Tuning a minibinder against a CxxH/CxxC protein

Target, CxxH/CxxC protein: MNKVNITAHTYVCELPETIQNQIFQECKDTFKSLAFPVDIQEQLDNVKGCKMCDLEDTINVQKYYTK

Starting minibinder: SKLLIRITYKSGKVLEQEFDEEKLANDEKAIDEAADKIIDFVKSEGLPLTRDKEERTMHFRGKDGSPVDNKSIIFKIIFKLNQKLKEKLKKLMQ

A model of the two together, with the target as the first chain:
Amino acid sequence: MNKVNITAHTYVCELPETIQNQIFQECKDTFKSLAFPVDIQEQLDNVKGCKMCDLEDTINVQKYYTK
Amino acid sequence: SKLLIRITYKSGKVLEQEFDEEKLANDEKAIDEAADKIIDFVKSEGLPLTRDKEERTMHFRGKDGSPVDNKSIIFKIIFKLNQKLKEKLKKLMQ
């Protein structure tokens, strides 16, 4: 079982650590760009507990999905 | 449950308002009203409306000041509220 099946319903915490870090960095960039920037440290644990679909308004999730 | 939205300016000034978490997550009218309240509060305190004049950070806290537990709800609120704030600020700056 070496293929990771990533869909809209996959939890971030289930992903390989390198992918999790990439997702976090992309969320960090988005939160920094807001009219009222959000403290990214508070949101790290929240990101890990989300499904991919929960992040669709924050980052481009489509590039992560397995085809 | 209750959601505390706190805005901290670099100068040390702090604004804090309480909202209904589930209404914000599920009701566009609640988001619109929350955005209006935040802007009005910032204006009434004489603080800058735009981030380029003074750095500021928005924080989200639960009922007793603890971190918010509902992970997916908080992201919906963050994005919807900020999108609405951006729209209203753009309109005010025209």

Every structure here comes from a model, and every binding effect is predicted from those modelled interfaces rather than measured.

1. The mutant with F75→A and N82→V shows far poorer predicted binding than the starting design, our parent sequence for now. Both sites are on the binder's third helix. F75 normally nestles among target F31, Q43, N46, V47, C50 and L55, while N82 touches target L34 and hydrogen bonds to the backbone of F36. Alanine cannot fill the space of a ring and valine's side chain cannot hydrogen bond, so either swap could be responsible. The mutant has no reliable docked structure to inspect.

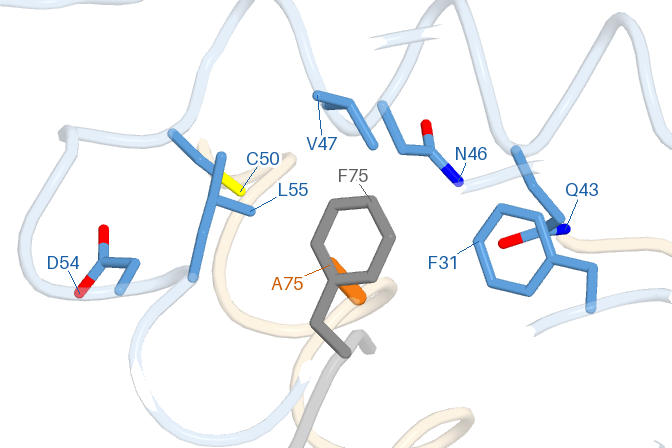
F75→A beside target F31, V47, C50 and L55, with the old side chain in gray, the new one in orange and target residues in blue. The close-ups each come from a single predicted structure, whose polar contacts are dashed; some don't hold up in repeat predictions, and the text doesn't count them.

2. With N82→Y alone, predicted affinity is seemingly far lower than that of the parent sequence. Again the model cannot place the binder with any certainty. Asparagine's short amide reaches the backbone of the target's L34–F36 loop. Tyrosine can hydrogen bond too, but from the far end of a large ring, so my inference is that the site needs a polar group at just the right distance.

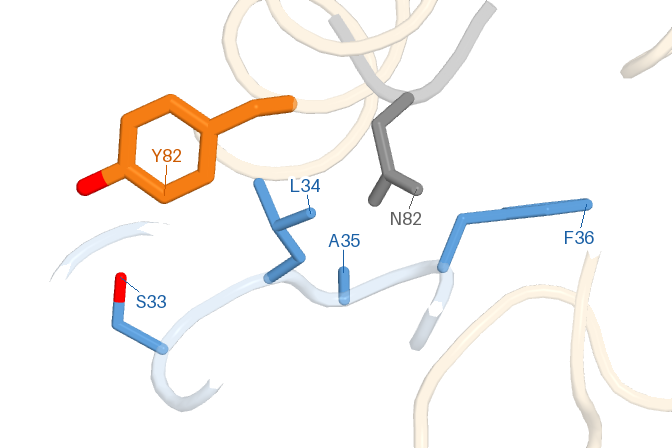
N82→Y next to target S33, L34, A35 and F36.

3. What R56→G does, basically, is boost predicted binding. On the binder's third strand, R56 hydrogen bonds to the backbone of target A35 and leans on F36, whereas glycine only grazes P37. Binder R51 also loses its hydrogen bonds to the target backbone at K32 and L34. In exchange, binder L49 reaches target F36, and binder M58 gains contact with target V38 and a backbone-to-backbone hydrogen bond with D39. Removing the side chain probably lets the strand pair more fully with the target's loop. G56 joins the parent sequence.

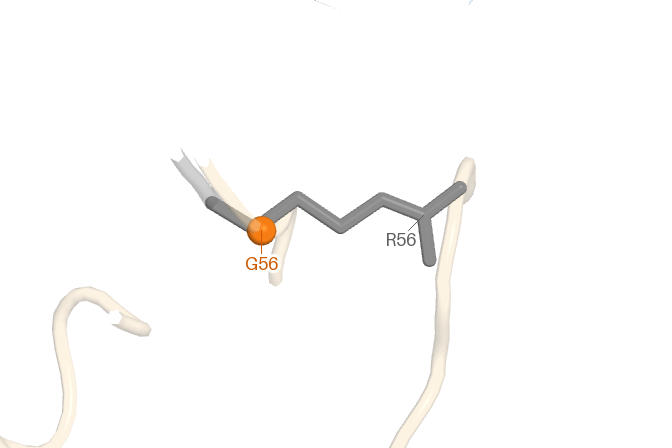
R56→G, with the old binder overlaid on the new pose and no target residue near enough to be drawn.

4. The sequence containing G56→A and F60→V is predicted to bind more loosely than the parent sequence. A56 touches target F36, as arginine did, and the gains at binder L49 and M58 disappear. Further along the strand, F60 has a backbone hydrogen bond to target E42, which V60 only brushes. This fits the idea that any side chain at 56 hinders strand pairing, but the two swaps cannot be judged separately.

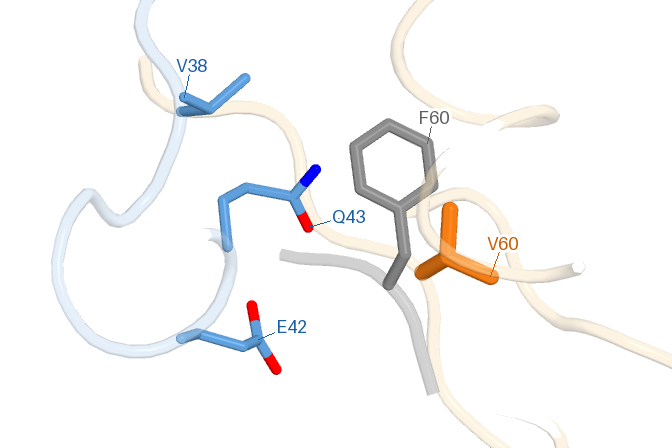
F60→V near target V38, E42 and Q43.

5. The K86→I mutant shows better predicted binding. K86, on the third helix, rests against target A35, and isoleucine hardly reaches it, so direct contact does not explain the gain. Elsewhere, binder R51 recovers its hydrogen bond to the backbone of target L34, pairs its own backbone with A35 and touches F36, while binder F79 leaves target T30, L34 and T58. Perhaps removing a charge beside this greasy loop lets the binder settle more favorably. I86 is carried forward with G56.

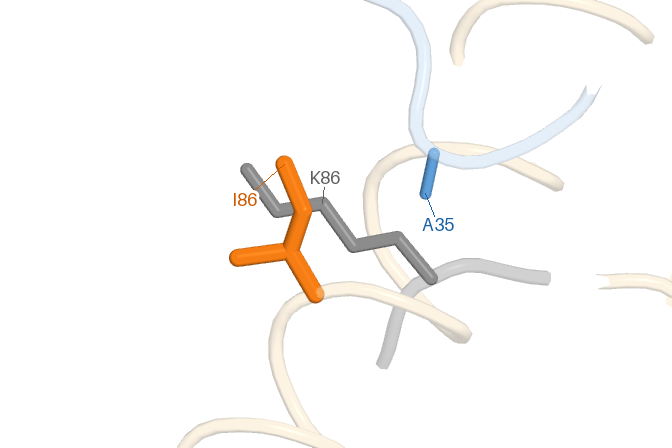
K86→I by target A35, with the old binder overlaid on the new pose.

6. Seemingly, R51→M has lower predicted affinity than the parent sequence. From a binder loop, R51 hydrogen bonds with the target backbone at L34 and A35 and lies along F36 and P37. Methionine keeps only the F36 contact. It is long and flexible like arginine, but its side chain has no donor for exposed backbone carbonyls, which is the likely shortfall. R51 stays.

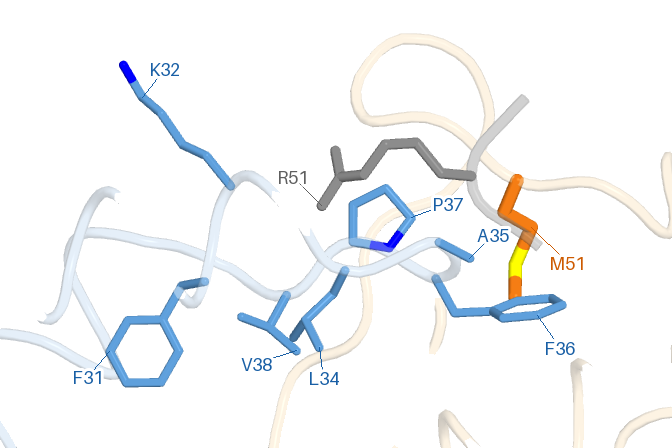
R51→M along target K32, L34, A35, F36 and P37.

7. What L85→M does is sharply reduce predicted binding. L85, on the third helix, covers target A35 and F36, while methionine touches only F36. Binder R51 and I78 also lose contact with that ring, and the salt bridge from binder K76 to target D57 goes. Both side chains are hydrophobic, so I suspect shape matters: compact, branched leucine may seat the loop better than a flexible straight chain.

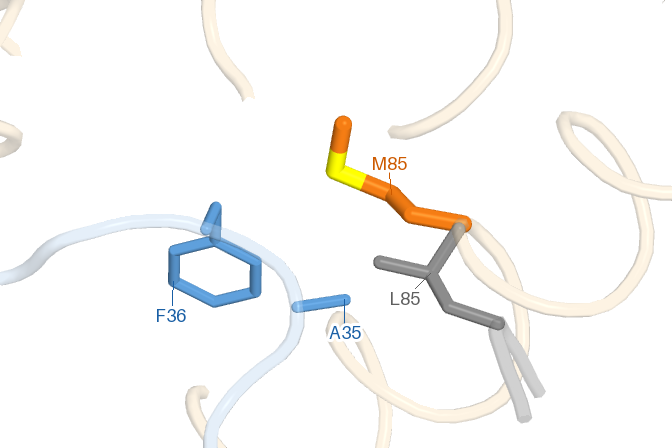
L85→M facing target A35 and F36.

8. The sequence containing K71→N is expected to bind less tightly than the parent sequence. K71, early in the third helix, lies against target N46 and C50. Asparagine keeps those contacts and even adds a hydrogen bond to the N46 backbone, though binder K76 loses its salt bridge with target D57. The local contacts don't explain the drop. Losing a positive charge near an acidic stretch of the target may contribute.

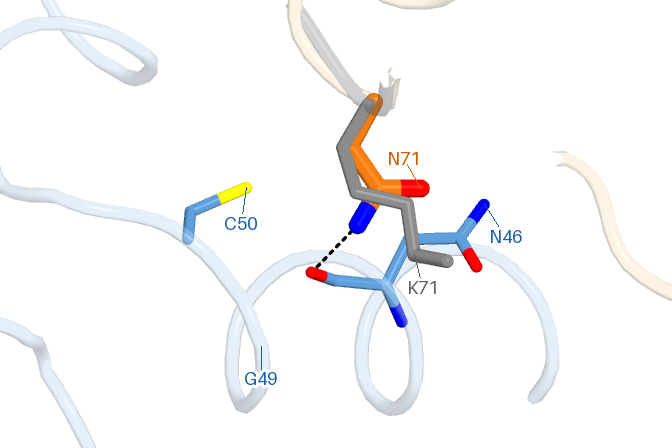
K71→N beside target N46, G49 and C50.

9. The L85→Q mutant shows much poorer predicted binding. Glutamine still touches target A35 and F36, but it offers a polar amide to a nonpolar surface, which probably carries a desolvation cost. Further away, binder R51 loses its hydrogen bond to target L34, and binder T57 and K71 slip off target V38 and C50 respectively. Together with methionine, this suggests that position 85 needs both the greasiness and the shape of leucine.

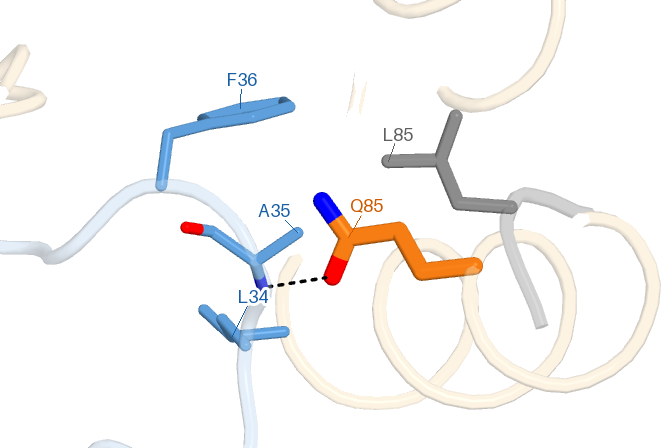
L85→Q facing target L34, A35 and F36.

10. For F60→Y, predicted affinity appears far below that of the parent sequence. The backbone hydrogen bond from this strand position to target E42 survives. Other contacts reshuffle: binder F79 picks up target T30 and F31, while binder R51 leaves target F36, binder I78 leaves target L34, and the salt bridge to target D57 is lost. One guess is that the added hydroxyl disturbs packing within the binder, though the contacts don't establish that.

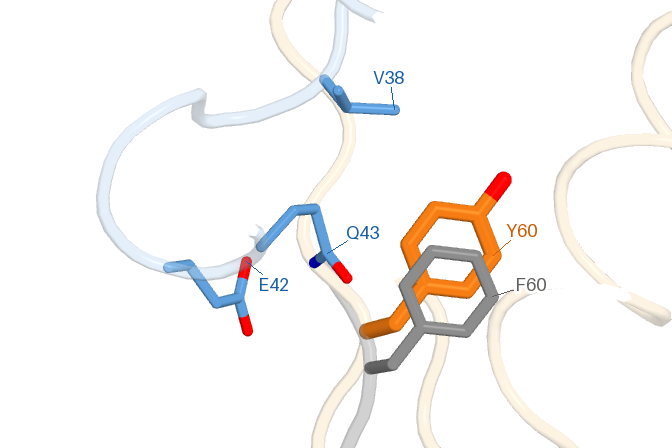
F60→Y near target V38, E42 and Q43.

11. What E54→L and N82→K do together is cut predicted binding heavily, leaving no trustworthy model of the complex. E54 sits in a binder loop with no lasting target contact. N82 in the parent sequence touches target L34 and hydrogen bonds to the A35 backbone. Lysine is longer and charged, so it is the natural suspect given the tyrosine result, but E54→L may share the blame.

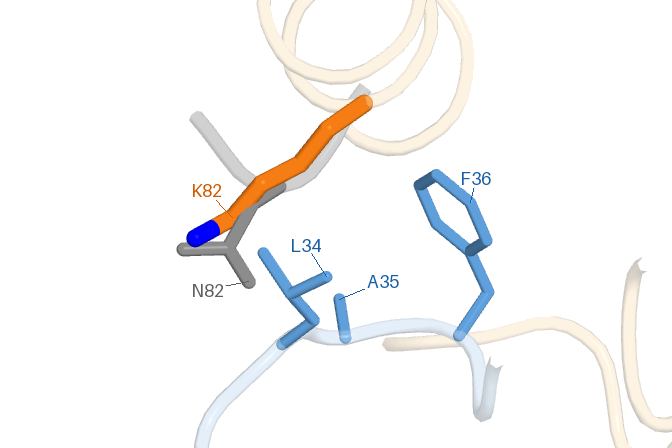
N82→K next to target L34, A35 and F36.

12. The sequence containing I78→L is predicted to bind far more loosely. From the third helix, I78 fits among target L34, F36, V38 and Q43, and leucine retains only L34. Binder R51 and K71 also lose touch with target F36 and C50 respectively. The two side chains are isomers, so this looks like pure geometry, with isoleucine's branch near the backbone putting bulk where the target can use it.

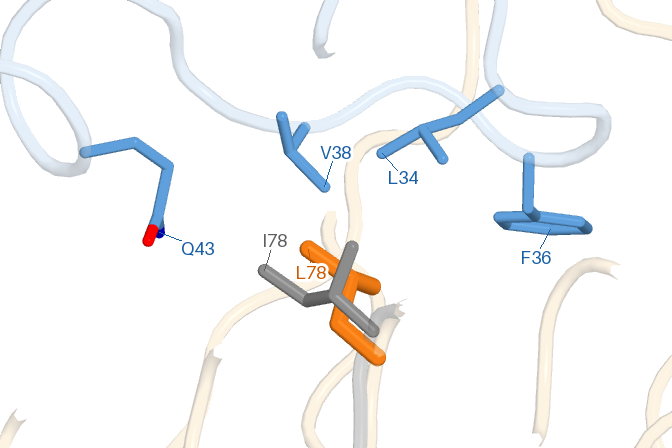
I78→L among target L34, F36, V38 and Q43.

13. The F75→K mutant shows drastically poorer predicted binding, and no dependable binding mode emerges. In the parent sequence, F75 occupies the largely hydrophobic patch formed by target F31, N46, V47, C50 and L55. Lysine would put a charge there and give up the ring's broad surface. This swap comes alone, so it shows that the predicted interface depends heavily on position 75.

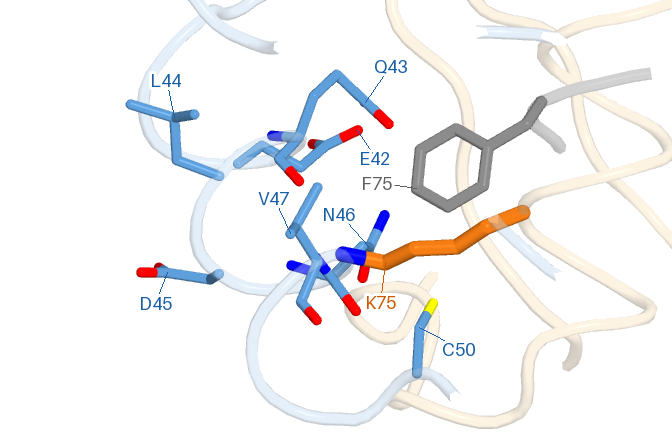
F75→K, with the mutant overlaid on the earlier design's pose near target Q43, N46, V47 and C50.

14. With K2→E and T57→V, predicted affinity is seemingly higher than that of the parent sequence. Position 2, on the first strand, has no steady target contact as either residue. On the third strand, V57 meets target V38 and D39 just as threonine does, so the contacts don't account for the gain. Valine's methyl in place of a hydroxyl may suit V38, or the charge reversal may help from a distance. Neither swap is tested alone, and both enter the parent sequence.

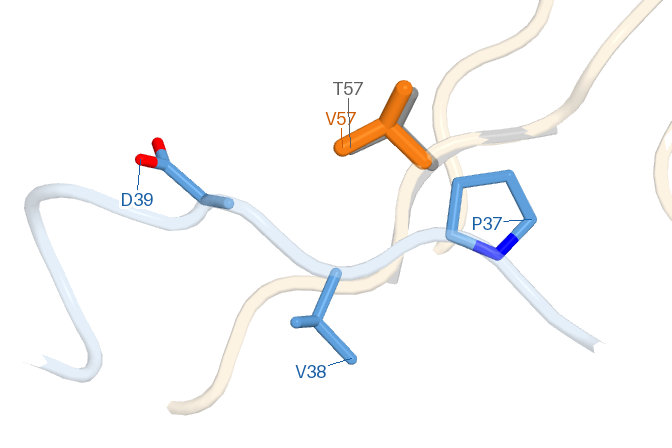
T57→V alongside target P37, V38 and D39.

15. What I7→M and L85→F do, basically, is reduce predicted binding. Position 7, on the first strand, has no steady target contact in the parent sequence or the mutant. F85 keeps target F36 but gives up A35, and binder R51 loses its backbone pairing with that same alanine. This agrees with a preference for leucine's shape at 85, although I7→M could contribute too.

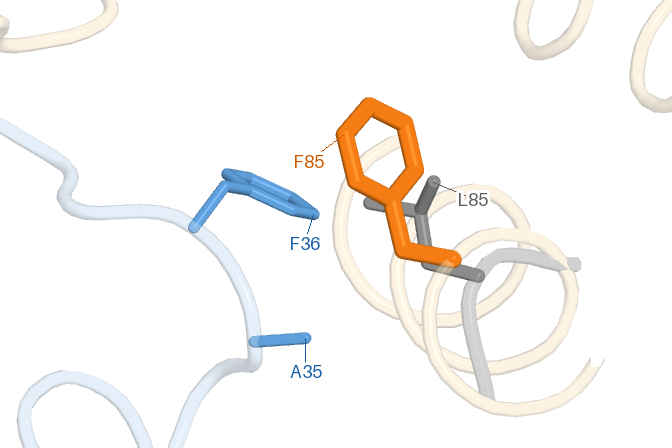
L85→F facing target A35 and F36.

16. The sequence containing I7→Y is expected to bind much more weakly. Tyrosine makes no lasting contact with the target either, so the effect is presumably indirect. Binder R51 and L85 both lose their hold on target A35, while binder F79 gains target T30, L34 and T58. A bulky ring on the first strand may push neighboring parts of the binder out of position.

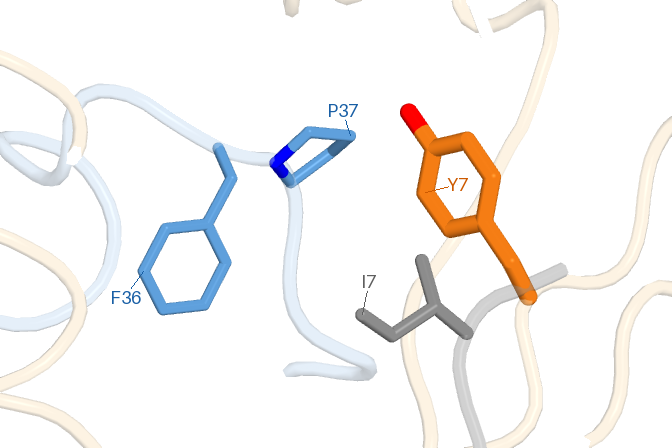
I7→Y in the vicinity of target F36 and P37.

17. The V57→F mutant shows poorer predicted binding. Valine sits against target V38 and D39, and phenylalanine trades both for P37. Threonine and valine, both small and beta-branched, make the same contacts here, so the ring is probably too large for their spot. V57 stays.

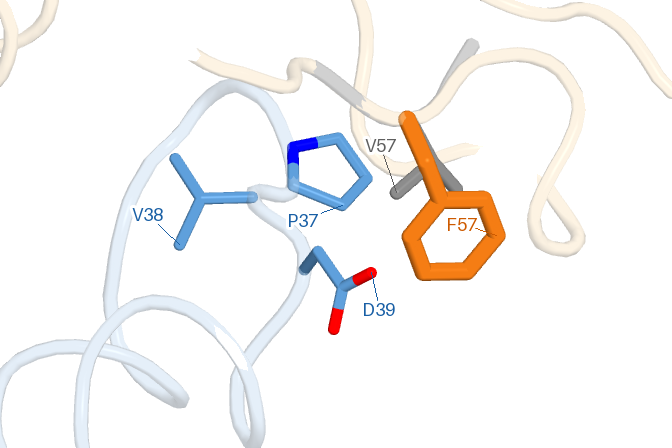
V57→F alongside target P37, V38 and D39.

The best design overall is mutant 14, which carries K2→E, R56→G, T57→V and K86→I and is predicted to bind far better than the starting design.

Final sequence: SELLIRITYKSGKVLEQEFDEEKLANDEKAIDEAADKIIDFVKSEGLPLTRDKEEGVMHFRGKDGSPVDNKSIIFKIIFKLNQKLIEKLKKLMQ

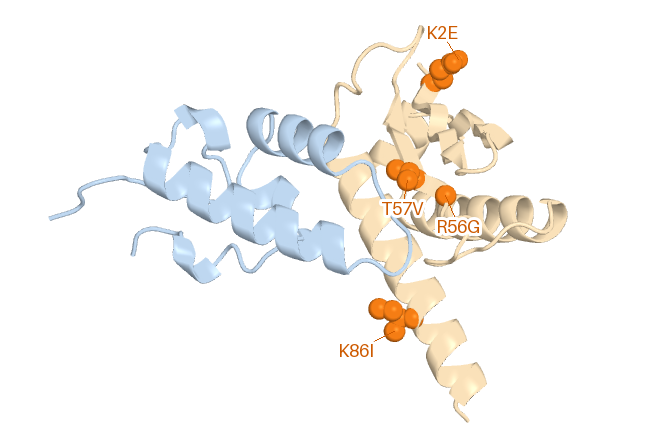
The whole final complex, with the target in pale blue, the binder in pale orange and side chains that differ from the start as orange spheres.

So what does this target want? On the binder's third helix, the predictions favor an aromatic F75 in the patch around target F31, V47 and L55, and a beta-branched I78 against target L34, V38 and Q43. They also favor the short amide of N82 at the target's loop backbone and leucine at 85 over target A35 and F36. At the edges, lysine does better than asparagine at 71, and isoleucine better than lysine at 86.

On the other side of that loop, the predictions favor binder R51 as a donor to the target backbone, glycine at 56 and a small branched residue at 57. In that arrangement binder M58 pairs with the backbone of target P37 and D39, while binder F60 and R61 engage target E42.

The predictions argue against charge at 75, a polar group at 85, bulk at 7, 57 or 82, and loss of the hydrogen bond donor at 51. Be wary of conservative-looking swaps too, since I78→L, L85→M and F60→Y each bring a large predicted loss.